# Substitutions in a minibinder against a STAS domain protein

A loop phenylalanine, with an aspartate beside it, marked the binding site on a STAS domain-containing protein from Nisaea. The rest of the site was mostly helical and faced a four-helix minibinder of 73 residues.

Target sequence: MTIIVQSSNTDHDISICGAFDAALAFEAKSAFQLVIDAGGNVRLDMSKTDFIDSSGIGAIVFLYKRLVMQSRTLELHGVNGQPRDLIAMLRLDRAIPTNPLAA

Starting binder: ESFLRELVRFLKSLSPRDQERWARGAARFPESFIADYADGPGELERRLREFFKNEKIAARILERILAEEEENQ

Here is the predicted structure of the unmutated complex.
């Protein structure tokens, strides 16, 4: 189990553990769709994500676009290492709050 | 500088393990994701379109670089 969804009230915490590649992106898309259907804001915990490729980026953007269409928010938390470098290279962190400071 | 050069430079900066993980993933990239995030006029969408457009070519360039480095060892 490399994807864990925990919901509180209407908000969701989704943890991605390991390599966010094509195999995990395929599995994640189903979990993301359930969360999209449920409503509420979403935090994606990538603290244990040690790799991401184009499939993983696509899954994140898929989620982001669906949430924005519904005036819901997505945040990326714990992003480090190679995923942080790719997200920065793509400037995805300029659109999606990434490692935001505590409120 | 072109986005392809930027992407290849990024890939070359990765650890050998992550270079191999990328090469395996790029060879099996599911094209169904492209339509979902390529739409729109914004800077994010433009940069994502460049990323997905060049991802396979960049992966082939990386494979060539790795093969040449192994041959020279």
């Amino acid at each position: 189990m490399t994807i864990i969804v925990q919901s509180s009230n209407t908000d969701h915490d989704i943890s991605i553990c390991g390599a966010f590649d094509a195999a995990l992106a395929f599995e994640a898309k189903s979990a993301f769709q359930l969360v999209i259907d449920a409503g509420g804001n979403v935090r994606l915990d990538m603290s244990k994500t040690d790799f991401i490729d184009s499939s993983g980026i696509g899954a994140i953007v898929f989620l982001y676009k669906r949430l924005v269409m519904q005036s819901r928010t997505l945040e990326l938390h714990g992003v480090n290492g190679q995923p942080r470098d790719l997200i920065a290279m793509l400037r995805l962190d300029r659109a999606i709050p990434t490692n935001p400071l505590a409120a | 500088e072109s986005f392809l050069r930027e992407l290849v430079r990024f890939l070359k900066s990765l650890s050998p393990r992550d270079q191999e993980r990328w090469a395996r993933g790029a060879a099996r990239f599911p094209e169904s994701f492209i339509a979902d995030y390529a739409d729109g006029p914004g800077e994010l969408e433009r940069r994502l379109r460049e990323f997905f457009k060049n991802e396979k070519i960049a992966a082939r360039i990386l494979e060539r670089i790795l093969a040449e480095e192994e041959e020279n060892q």

All structures and outcomes were computed rather than measured, with each substitution judged by its predicted interface. Every mutant was made from the incumbent, the best binder up to that point, and compared with it.

## 1. R21A+L48K

Binder R21, in helix 2, formed a salt bridge with target D50 and lay against target F51, while binder L48, in helix 4, touched target V61. In this mutant, predicted recognition of the target was far poorer than in the incumbent. No reliable pose emerged. Either the missing charge pair or a lysine beside a hydrophobic surface could have been responsible.

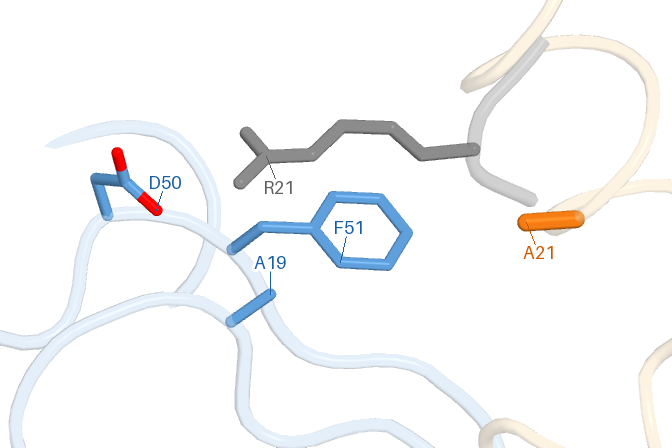
R21A, overlaid on the earlier pose, with the old side chain gray, the new one orange and target A19, D50 and F51 blue. Each close-up shows one of several predicted models, with close polar atoms joined by dashes; the text counts only contacts that most of the models share.

## 2. D36E+E55Q

Binder D36, in helix 3, grazed target K65 and R66, and binder E55, in helix 4, rested on target S54. Modelled binding showed a gain, and the mutant became the incumbent. E36 formed a salt bridge with target K29, plausibly through its longer reach, while Q55 stayed against S54. The two contributions could not be separated.

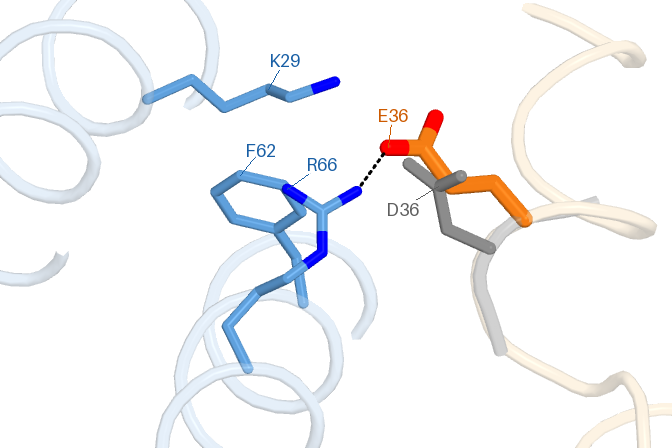
D36E with target K29, F62 and R66.

## 3. Y37Q+R47E

Binder Y37, in helix 3, hydrogen-bonded to target K29 and touched G58 and F62. Binder R47, in helix 4, hydrogen-bonded to the backbone of target M89 and lay along L90 and R91. The pair appeared to hurt predicted binding. Q37 met target V61, F62 and K65, but E47 hardly reached the target, and binder E36 lost its salt bridge. These losses may have outweighed any relief of repulsion from target R91.

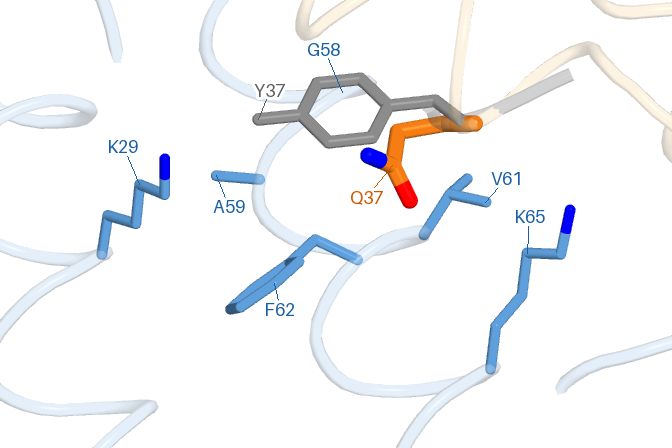
Y37Q with target K29, V61, F62 and K65.

## 4. R47W

Binder R47, which bonded to the target M89 backbone despite the like charge of nearby R91, was now replaced alone. Compared with the incumbent, the mutant showed a loss of predicted affinity. W47 kept contact only with target R91, suggesting that an aromatic ring could not replace arginine's flexible reach and hydrogen bond.

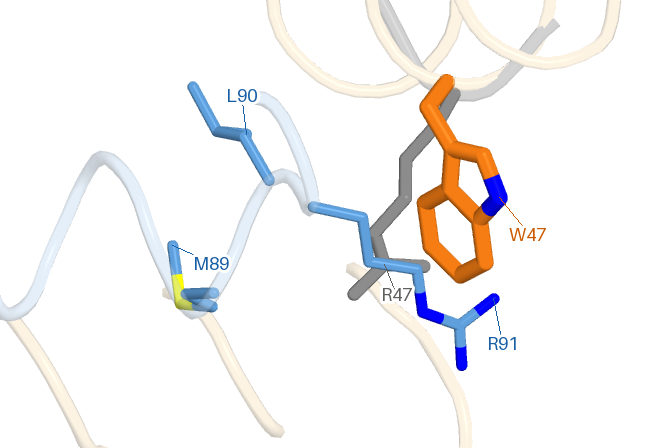
R47W with target M89, L90 and R91.

## 5. L14N

Binder L14, in a loop, leaned on target Q82. When asparagine was introduced, computed binding stayed about the same, and the incumbent was retained. N14 hydrogen-bonded to Q82, apparently an even trade of packing for a polar contact.

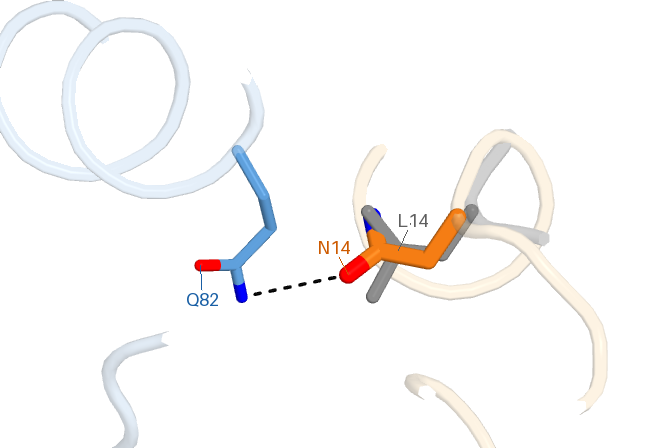
L14N with target Q82.

## 6. R21L

Leucine replaced binder R21, the partner of target D50 and F51. Against the incumbent, predicted binding was far weaker. The binder could not be placed with confidence. This single substitution showed that position 21 mattered by itself, probably because leucine offered D50 no opposite charge.

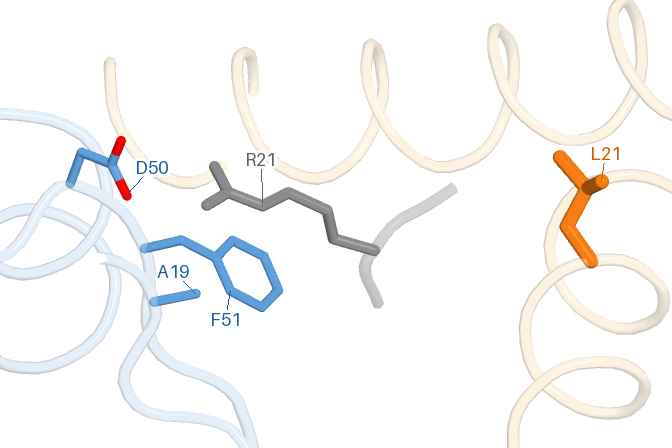
R21L, overlaid on the earlier pose, with target A19, D50 and F51.

## 7. F10A

Binder F10, in helix 1, covered target Q82, D85, L86 and M89. Modelled recognition was poorer in the mutant than in the incumbent. A10 only brushed M89, its methyl group presumably too small to span the helical surface that the ring had covered.

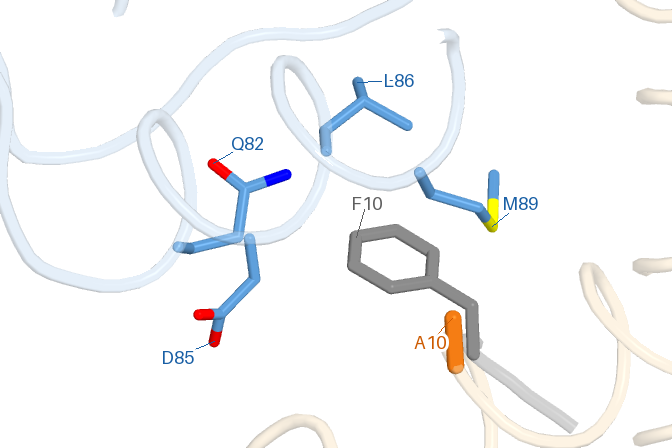
F10A with target Q82, D85, L86 and M89.

## 8. F33L+Y37V

In binder helix 3, F33 scarcely reached target K29, while Y37 bonded to that lysine and touched target G58 and F62. The computed result was a gain in binding, making this mutant the incumbent. L33 settled on target G58, and V37 met target V61 and F62, with a backbone hydrogen bond to K65. The smaller hydrophobic residues may jointly have fitted this helix better, although binder E36 lost its salt bridge and D39 its backbone hydrogen bond.

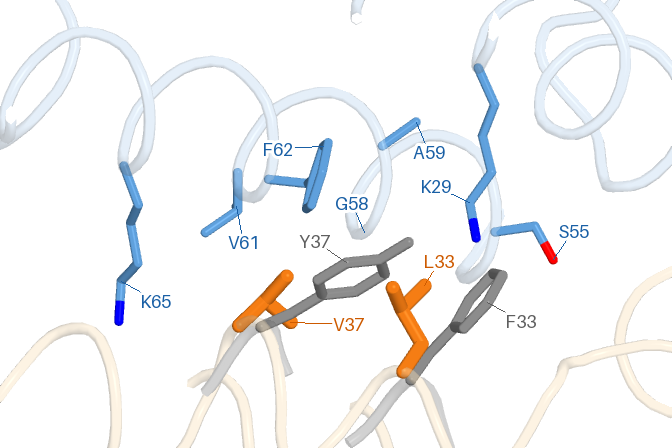
F33L+Y37V with target K29, G58, V61, F62 and K65.

## 9. A38K+F52N

Binder A38, in helix 3, grazed target K65, and binder F52, in helix 4, lay on target S54, I57 and G58. The pair seemed neutral for predicted binding and was not kept. Neither new residue held a steady contact. Binder A27 gained a backbone hydrogen bond to target S54, and binder F29 reached I57 and G58, perhaps compensating for the missing ring.

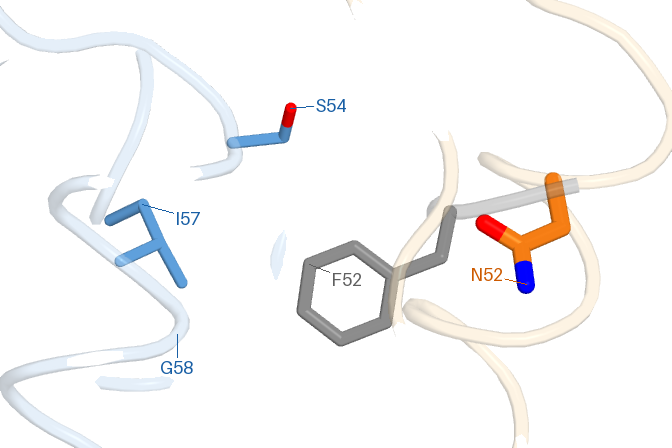
F52N with target S54, I57 and G58.

## 10. F29L+V37L

Binder F29, in a loop, rested on target S54 and S55, while binder V37 engaged target V61, F62 and K65. Relative to the incumbent, the mutant lost predicted affinity. L37 kept valine's contacts and added target G58, but L29 had no lasting contact, and binder L33 and F52 left G58. Loss of the ring and crowding by L37 were both plausible causes.

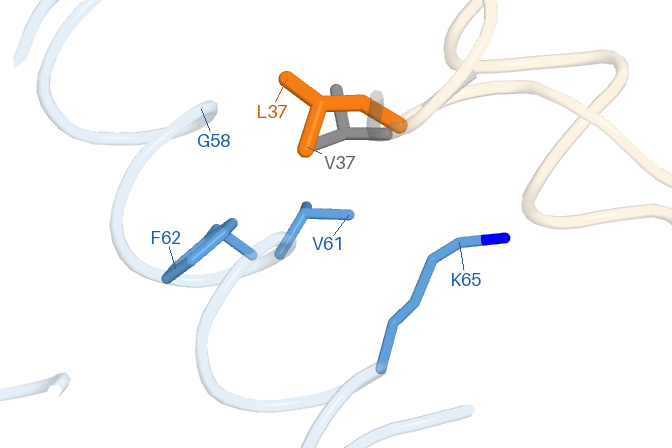
V37L with target G58, V61, F62 and K65.

## 11. L7G+L44T

Binder L7, in helix 1, touched target M89, and binder L44, in helix 4, touched target L92. With both substitutions introduced, modelled binding weakened greatly. G7 and T44 made only marginal contact. Less hydrophobic surface was probably buried, and glycine may also have destabilized its helix.

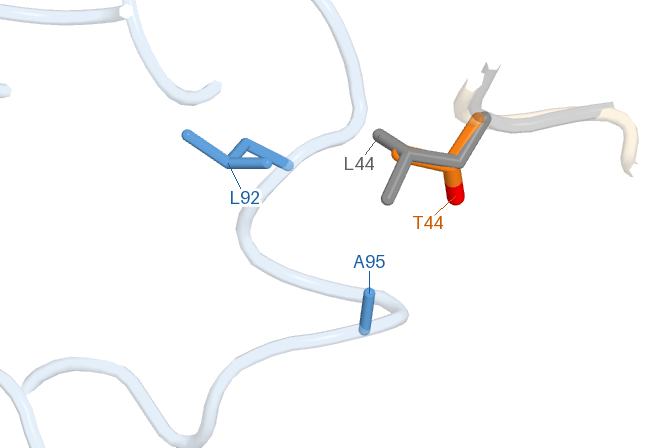
L44T with target L92 and A95.

## 12. L7M+E36D

Binder L7 lay against target M89, whereas binder E36 now only skimmed target F62 and K65. Set against the incumbent, the mutant was predicted to bind more weakly. M7 grazed M89 and D36 grazed target K29, while binder F3, L44 and F52 lost packing contacts. These conservative changes may have shifted the binder, though the contacts did not reveal how.

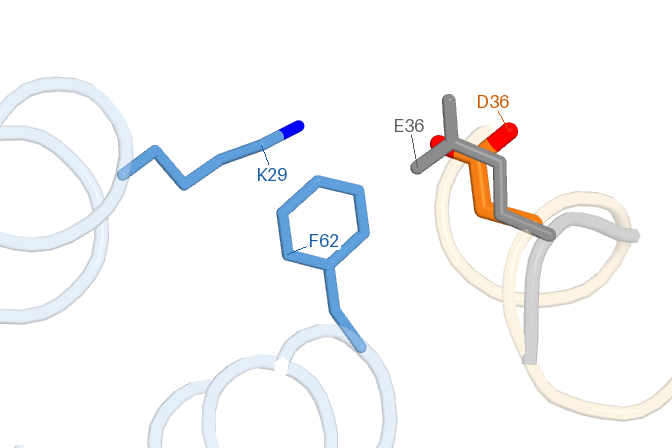
E36D with target K29 and F62.

## 13. G25Y

Binder G25, in helix 2, lay just within reach of target D53. Predicted recognition by the mutant was far poorer than by the incumbent. No dependable pose was found, possibly because the close approach of this helix left no room for tyrosine.

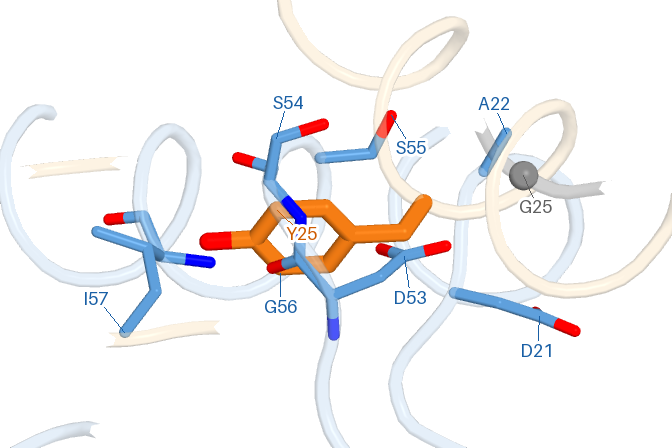
G25Y, overlaid on the earlier pose, with target D53, S54 and S55.

## 14. W22F

Binder W22, in helix 2, pressed against target F51, D53 and L86. Computed binding showed a gain, and the mutant became the incumbent. F22 only brushed target F51 and L86, but binder E36 gained contact with target F62, and binder V37 with target G58. The smaller ring may have let helix 3 seat better, since its own contacts did not explain the gain.

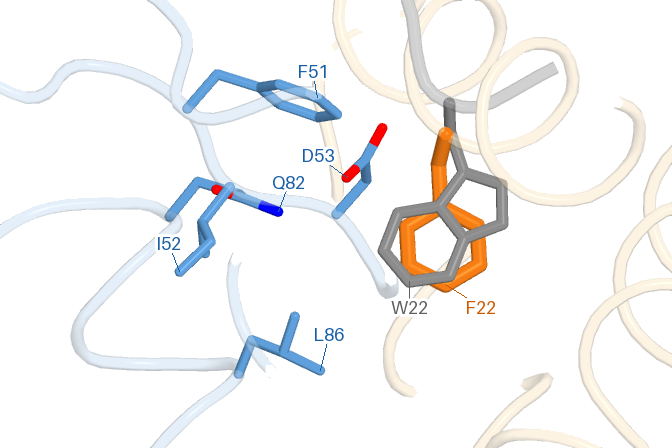
W22F with target F51, D53 and L86.

## 15. R21L+L48Q

Binder R21 still engaged target D50 and F51, and binder L48 touched target V61. The pair appeared to hurt predicted binding severely. L21 stayed on target F51 without the salt bridge, Q48 made little contact, and binder E45 lost its bridge to target K65. The result agreed with R21L alone, leaving the share of L48Q unknown.

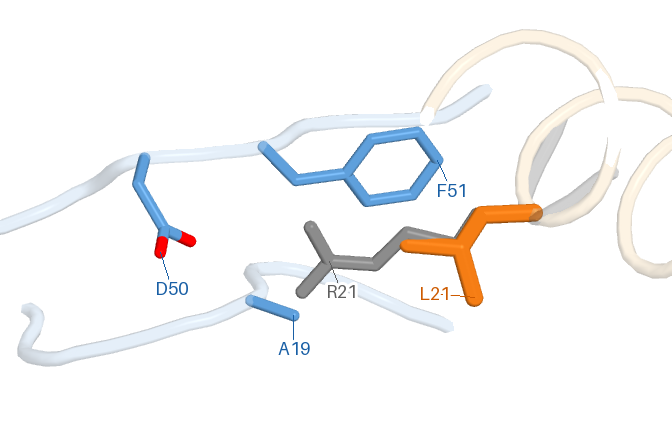
R21L with target A19, D50 and F51.

## 16. F51W

The binder's own F51, in helix 4, sat among target S54, I57, L86 and L90. Compared with the incumbent, the mutant showed a large loss of predicted affinity. W51 hydrogen-bonded to target S54 and touched L86, M89 and L90, but no longer I57. The larger ring probably fitted poorly, and binder F3 also lost contact with target L90.

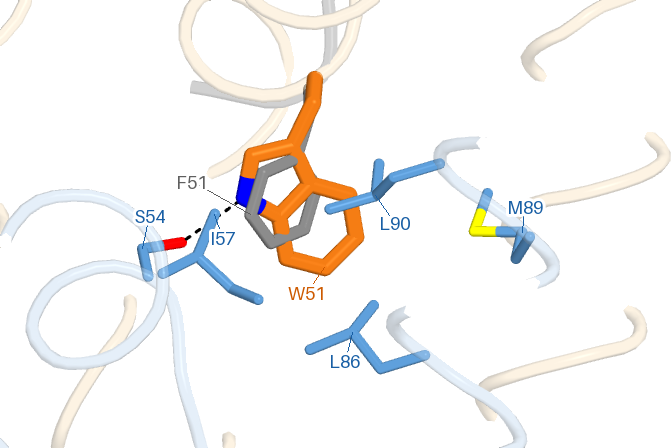
Binder F51W with target S54, I57, L86, M89 and L90.

## 17. R21W+E45V

Binder R21 formed a salt bridge with target D50, as did binder E45, in helix 4, with target K65. When both were replaced, modelled binding weakened greatly. No trustworthy pose remained. Loss of the charge pairs was a likely cause, perhaps compounded by tryptophan's bulk.

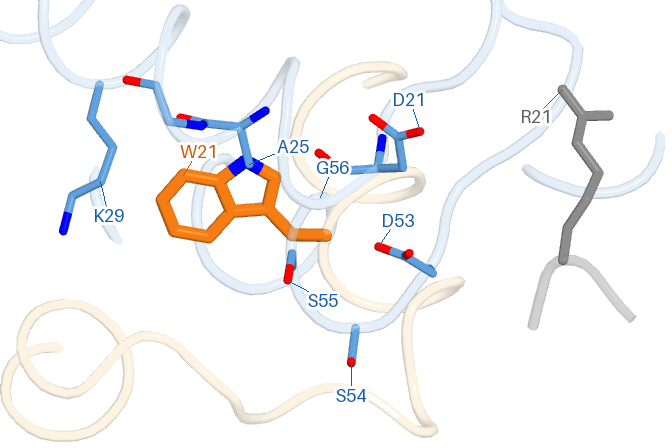
R21W, overlaid on the earlier pose, with target D21, A25, F26, D53 and S55.

## The final design and the target's preferences

The best design was mutant 14, which carried W22F+F33L+D36E+Y37V+E55Q. Its interface was confidently modelled, and its predicted binding was far better than that of the starting binder.

Final binder: ESFLRELVRFLKSLSPRDQERFARGAARFPESLIAEVADGPGELERRLREFFKNQKIAARILERILAEEEENQ

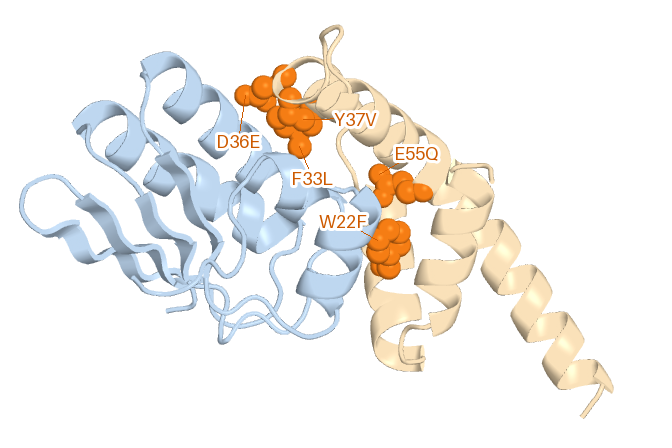
The final complex, with the target pale blue, the binder pale orange and the substituted side chains as orange spheres.

The predictions favored arginine at binder position 21, opposite target D50 and F51, and every mutant lacking it fared far worse. They also favored binder R47 at the target M89 backbone, and phenylalanines at binder positions 10 and 51 against the hydrophobic surface around target L86. On the less direct evidence of paired substitutions, they favored aliphatic L33 and V37 in binder helix 3, along with E36, which bridged to target K29 in the final model, and Q55, which hydrogen-bonded to target S54. Similar evidence supported keeping binder L7, F29 and L44.

Added bulk at binder positions 25 and 51 was disfavored, and position 22 did better with phenylalanine than with tryptophan. Overall, the predictions favored preserving the charge pair at target D50 and covering the target's helices with hydrophobic side chains of matching size, avoiding both truncation and oversized rings.